Nanobody variants against an MmcQ/YjbR family protein

A leucine in a loop of the target sits among hydrophobic side chains of the starting nanobody, with helices and acidic residues nearby. The target is an MmcQ/YjbR family DNA-binding protein from Ligilactobacillus. Every structure and binding outcome here is computed, not measured.

Target sequence: MNRDDFEKFVIQNYDASFDYPWKKSPRNEVFRHKDSKKWFALVMNVQKKWLGSDEDGMVDVVNLKCDKELVGSLQKEHGIFKAYHMNKENWVTVDLDGGVSDEKLKSLVRMSYDLTSGK

Starting nanobody: QVQLVESGGGLVQAGGSLRLSCAASGFTSRPFIMGWYRQAPGKQRELVAAIIGDDLAVYADFVEGRFTISRGNAKNTVYLQMNSLSVEDTAVYYCATDSSRGGSSSNYYWGQGTQVTVSS

Predicted structure:
Amino acid sequence: MNRDDFEKFVIQNYDASFDYPWKKSPRNEVFRHKDSKKWFALVMNVQKKWLGSDEDGMVDVVNLKCDKELVGSLQKEHGIFKAYHMNKENWVTVDLDGGVSDEKLKSLVRMSYDLTSGK
Amino acid sequence: QVQLVESGGGLVQAGGSLRLSCAASGFTSRPFIMGWYRQAPGKQRELVAAIIGDDLAVYADFVEGRFTISRGNAKNTVYLQMNSLSVEDTAVYYCATDSSRGGSSSNYYWGQGTQVTVSS
């Protein structure tokens, strides 16, 4: 699932909105619960080297909140990494369009959405 | 009313296999995350394996490909197939579900545990 497909999937399946809250990083896209405005996903374009890759170039990634007990095991999975730009204890970074199946990504989005749901 | 019941523990020789089962009941919907944790005497509880949604399985490093977690589709049941067991796998194994309530409450649901004992 690429970045464009990810946005469509989230908006079509969740009560969510998105915005671009940083002027200096205008492509950083935050997905929020419509009711609480709480973040549950952050899409960024980052250097592959920052994810530990030997390859040159950029990749779209999404930061998702995950269960604290599962974060260490999740970041061992192919295409799932230590959180970039977020609190690493509760978030993972997921490679978009190559590293993770659509079904796995959808499960991770569901987890993040549920963990960030208010009362 | 929510209940997690483990079964399938026991005594096994090193190199042997066991299959653990956990039946979940009393939930209004299928638990989204289910997992197995273990605790050996004098040690902290540690994750063994978890399944997120239908098919995203994760494992602790010490599993090293020896264990497989799976779900039963018709019941809120999760299994742990444990192969190539060693004495270091001796522990009480707990089935657990996540605290998926958006961080407002911290209670996990836990089973009573099932003992796995691996003899050398």

Numbering runs sequentially along each chain, with no antibody scheme. All mutations are in the binder, and the starting design is the current lead until another outranks it.

1. Problem: How would you characterise the predicted outcome of D to V at position 55? Solution: Improved binding. In CDR2, the aspartate only grazes target E103, whereas valine rests against E103 and K104. Replacing an acid beside a glutamate with a nonpolar group plausibly eases repulsion and adds packing. V55 joins the current lead.

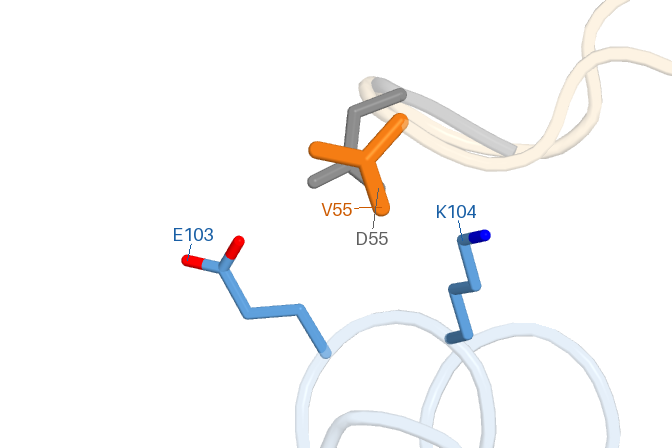
D to V at position 55, with the old side chain gray, the new one orange, and target E103 and K104 blue. In every panel, a dashed line is a polar contact in that particular model; the text goes by what most predictions agree on, which may be fewer bonds.

2. Problem: Does L to S at position 56 make a stronger or weaker predicted binder? Solution: Neither, it is about on par. This CDR2 leucine contacts target L74, K104 and L108; serine keeps K104 and hydrogen-bonds to S107. That bond, and a new one from the binder's A57 backbone to target K104, may offset the lost packing. L56 stays.

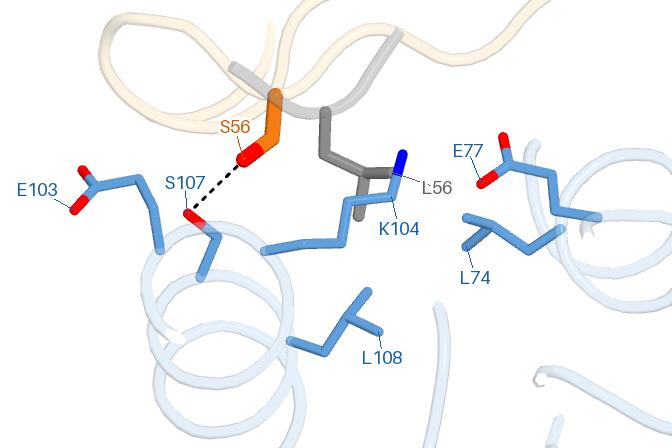
L to S at position 56, near target L74, K104, S107 and L108.

3. Problem: Is the effect on predicted affinity positive, negative or null for V to T at position 55, V to F at 58, R to K at 101 and S to G at 105? Solution: Strongly negative. No reliable pose emerges. In the current lead, V55 meets target E103 and K104, V58 meets S73 and L74, R101 brushes D114, and S105 meets E69. This trial cannot separate the mutations, and none is kept.

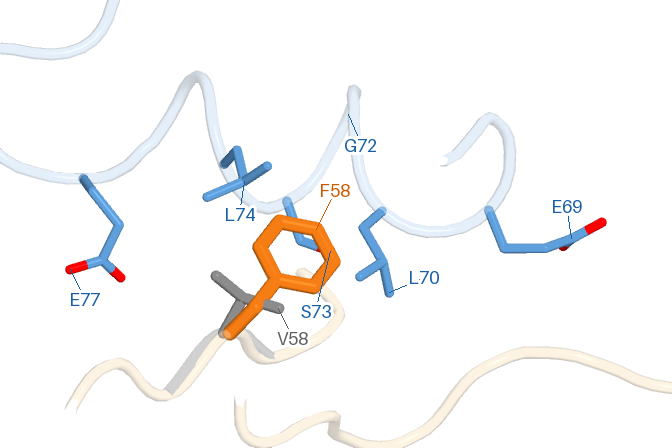
V to F at position 58, overlaid on the earlier pose, near target L70, S73 and L74.

4. Problem: Is predicted binding lost with F to P at position 32, G to N at 53, A to K at 57 and Y to R at 59? Solution: Yes, it declines sharply. Beforehand, F32 in CDR1 lies against target S107, R110 and M111. In CDR2, G53 and A57 skim target S107 and E77, and the Y59 backbone bonds to target S73. The variant cannot be placed confidently, leaving the cause open, and is dropped.

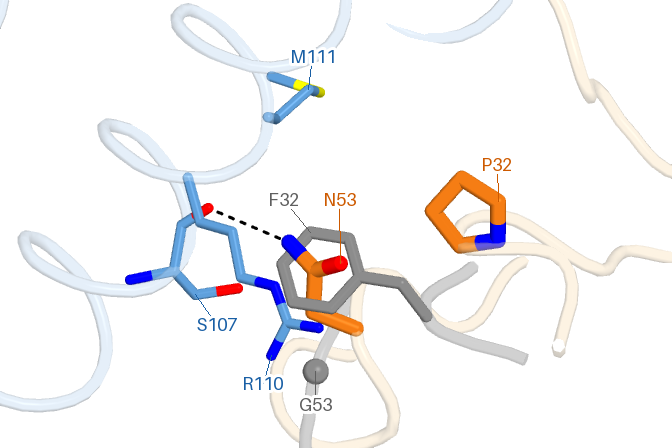
F to P at position 32 and G to N at 53, near target S107, R110 and M111.

5. Problem: What binding outcome is predicted for I to Y at position 52? Solution: Greatly impaired binding. The CDR2 isoleucine nestles against target L70 and L74, while the tyrosine variant has no dependable pose. A large ring with a polar tip probably fits poorly against these leucines. I52 stays.

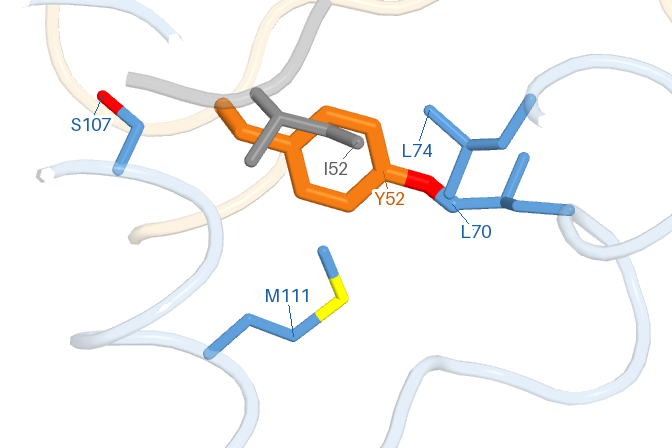
I to Y at position 52, near target L70, L74, S107 and M111.

6. Problem: Is the modelled binder stronger or weaker with G to L at position 103? Solution: Neither, it roughly matches the current lead. The CDR3 glycine skims target D67, K68 and L115. Leucine packs against target M111 and L115, but binder I33 loses M111, so the changes may cancel. G103 stays.

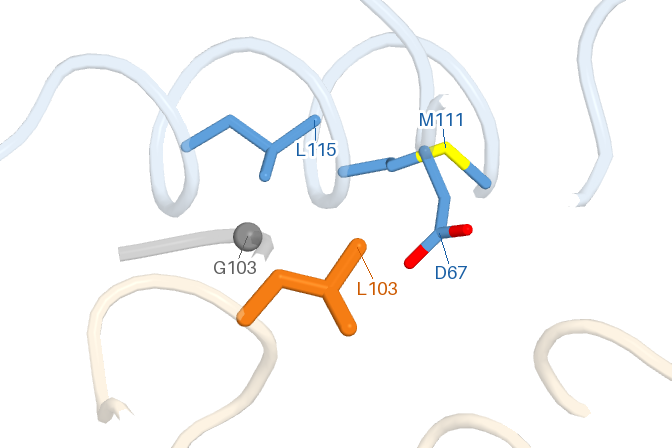
G to L at position 103, near target D67, M111 and L115.

7. Problem: Is the computed effect on affinity of V to F at position 58 alone positive, negative or null? Solution: Strongly negative. Valine sits against target S73 and L74; with phenylalanine, no convincing complex forms, suggesting too little room for a ring. This mutation could account for trial 3 by itself. V58 stays.

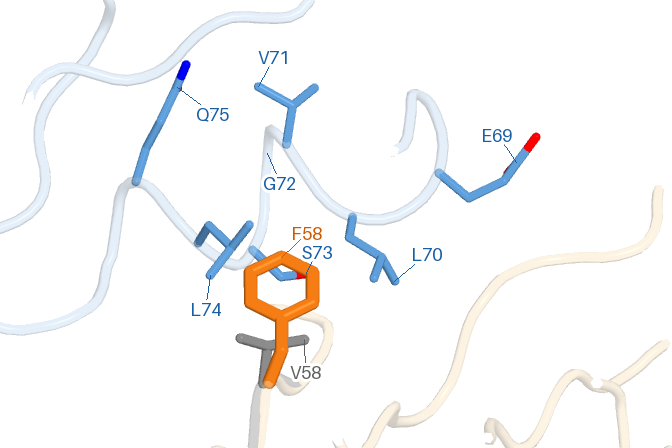
V to F at position 58, overlaid on the earlier pose, beside target L70, S73 and L74.

8. Problem: Is predicted binding lost with D to K at position 98? Solution: No, it is preserved. The CDR3 aspartate lies near the like charge of target D67, and lysine makes a salt bridge there. Binder I52 gains target S107, while I33 loses target L70. The contacts do not clearly explain why better charge pairing brings no gain. D98 stays.

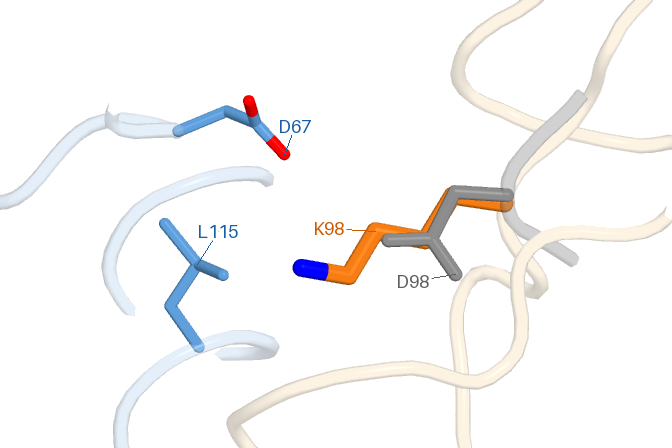
D to K at position 98, near target D67 and L115.

9. Problem: How would you characterise modelled binding after F to E at position 32, I to M at 52, A to K at 57 and R to Q at 101? Solution: Severely impaired. There is no trustworthy pose. Binder A57 and R101 had only glancing contacts, so likelier causes are a charge beside target M111 or a reshaped side chain against target L70 and L74. The current lead stands.

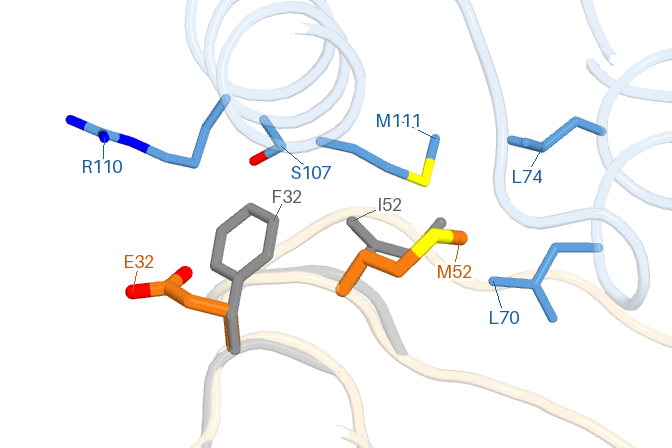
I to M at position 52 and F to E at 32, overlaid on the earlier pose, near target L70, L74, R110 and M111.

10. Problem: Does F to P at position 32 alone give a stronger or weaker predicted binder? Solution: Much weaker. The ring that covered target S107, R110 and M111 is gone, and the pose becomes uncertain. Proline offers less surface and may distort CDR1, which could suffice to explain trial 4. It is not kept.

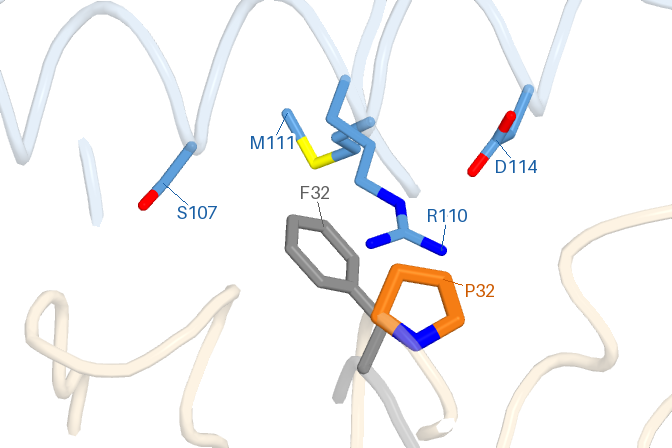
F to P at position 32, near target S107, R110, M111 and D114.

11. Problem: Is the effect on expected affinity positive, negative or null for S to F at position 29, F to P at 32, V to I at 58 and R to K at 101? Solution: Strongly negative. P32 trades target S107, R110 and M111 for D114, while I58 adds target L70 and E77. Position 29 still makes no steady contact, and 101 remains peripheral. Given trial 10, proline is the likely cause. The current lead stands.

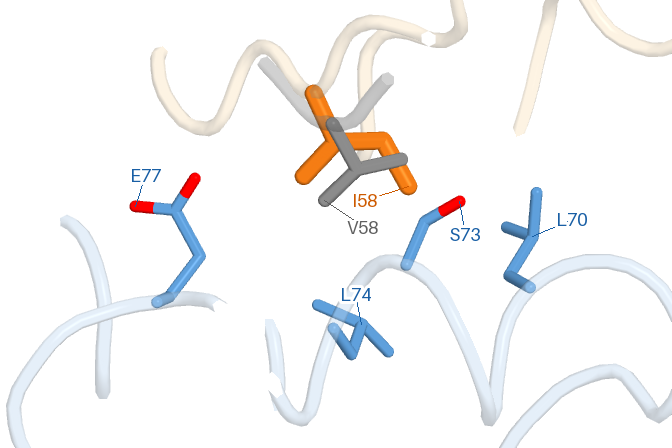
V to I at position 58, near target L70, S73, L74 and E77.

12. Problem: Is predicted binding lost with F to H at position 32, I to S at 52, G to Q at 103 and S to G at 105? Solution: Yes, it falls steeply. No pose is reliable. More polar residues at 32 and 52 may undo the packing against target M111, L70 and L74, though the CDR3 mutations could contribute. None is kept.

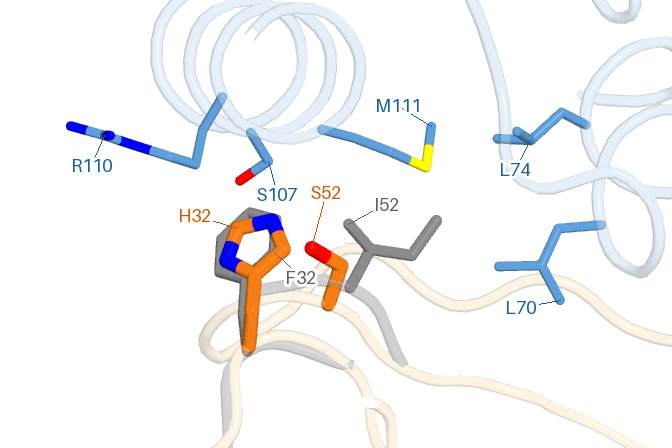
F to H at position 32 and I to S at 52, overlaid on the earlier pose, near target L70, L74 and M111.

13. Problem: What binding outcome is computed for I to L at position 33? Solution: Greatly impaired binding. The CDR1 isoleucine spans target L70 and M111. Leucine keeps only L70, and binder A50 loses that same leucine. Side-chain branching may matter, since losing M111 was tolerated in trial 6 and cannot alone explain the drop. I33 stays.

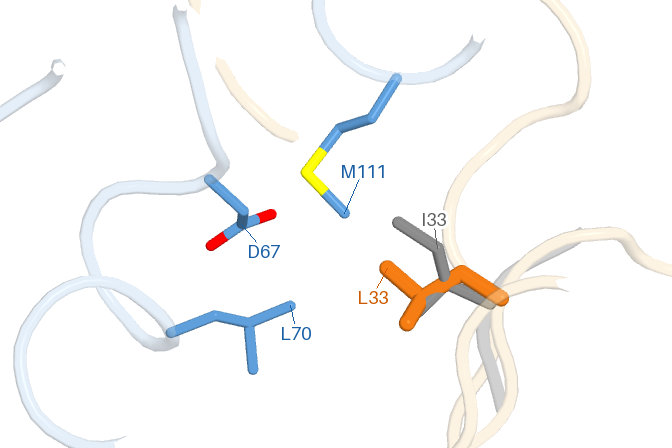
I to L at position 33, near target D67, L70 and M111.

14. Problem: Is the predicted binder stronger or weaker with S to G at position 100? Solution: Stronger. Neither residue steadily touches the target, but binder G103 gains a backbone-to-backbone hydrogen bond with target K68, while I33 loses target L70. Glycine's flexibility may let CDR3 settle more favorably. G100 joins the current lead.

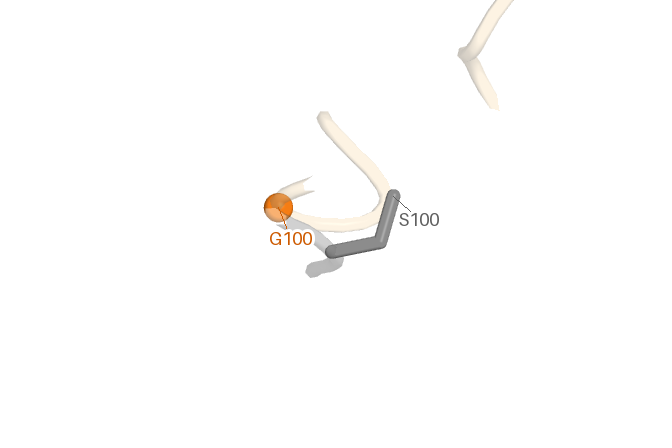
S to G at position 100, with no target residue close enough to draw.

15. Problem: Is the effect of R to D at position 101 on modelled affinity positive, negative or null? Solution: Negative. Arginine brushes target K119, and aspartate makes no lasting contact. Binder G103 loses its bond to target K68, and S105 its hold on target E69. An added acid may unsettle CDR3 near this acidic surface. The mutation is dropped.

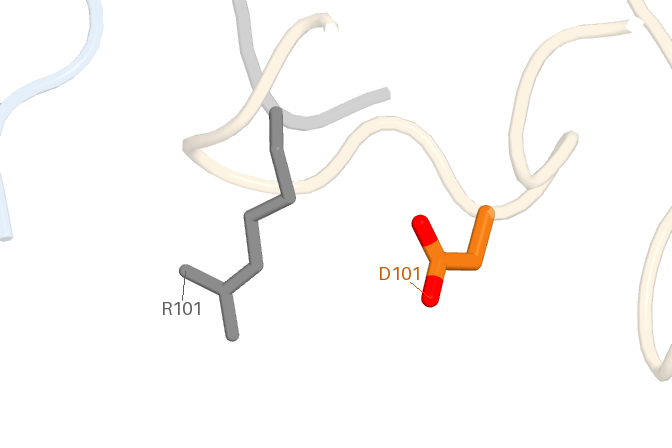
R to D at position 101, with the old binder overlaid on the new pose and no target residue close enough to draw.

16. Problem: Is predicted binding lost with G to S at position 103? Solution: Yes, it declines. The backbone bond to target K68 survives, but binder S105 loses its hydrogen bond to target E69. Leucine was tolerated here before G100 arrived, so any preference for glycine may depend on the loop's arrangement. G103 stays.

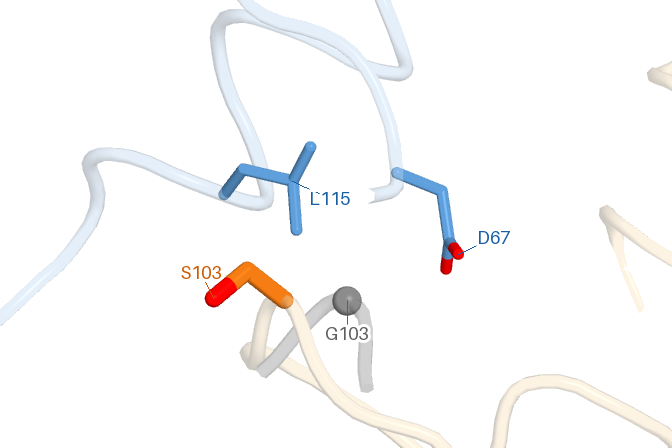
G to S at position 103, near target D67 and L115.

17. Problem: How would you characterise predicted binding after F to L at position 32, L to F at 56, R to K at 101 and G to R at 102? Solution: Improved. The pose shifts. L32 keeps target R110 and M111, F56 adds target E77 and I80 to leucine's contacts, and K101 stays peripheral. Where glycine grazed target L115, R102 bonds to the target's N13 backbone and lies against Y14, Y113 and R110, despite the last one's like charge. The binder's G100 backbone also bonds to R110, while CDR3's hydrogen bonds to target K68 and E69 disappear. Broader packing may explain the gain, but no single mutation can be credited. All are kept.

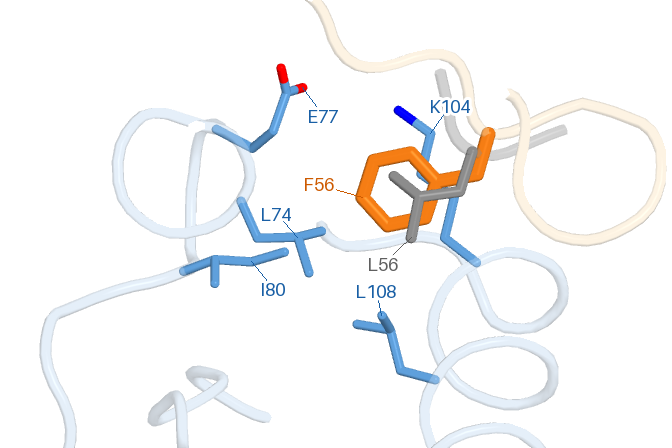
L to F at position 56, near target L74, E77, I80, K104 and L108.

The best design overall is that of trial 17, carrying L32, V55, F56, G100, K101 and R102. It ranks far above the start in predicted binding, with a confidently modelled interface.

Final nanobody: QVQLVESGGGLVQAGGSLRLSCAASGFTSRPLIMGWYRQAPGKQRELVAAIIGDVFAVYADFVEGRFTISRGNAKNTVYLQMNSLSVEDTAVYYCATDSGKRGSSSNYYWGQGTQVTVSS

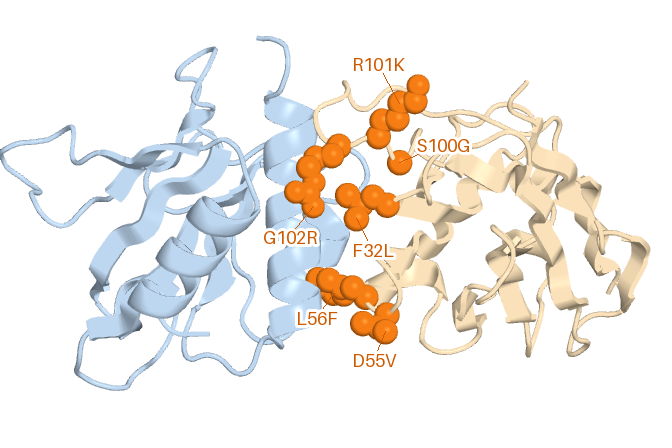
The final complex, with the target pale blue, the binder pale orange, and side chains that differ from the start as orange spheres.

What, then, does this target want? The predictions favor closely fitted hydrophobic side chains over target L70, L74 and M111: isoleucine at binder positions 33 and 52, valine at 58, and leucine or phenylalanine at 32. Framework L47 and A50 also cover L70, and binder Y59, D61 and Y108 make polar links to target S73, K76 and D67.

Around that core, they favor valine over aspartate at 55 and glycine at 100 and 103. F56 and R102 extend the contact surface, though they are supported only as part of a group. They disfavor proline at 32, leucine at 33, aromatic rings at 52 or 58, aspartate at 101 and serine at 103.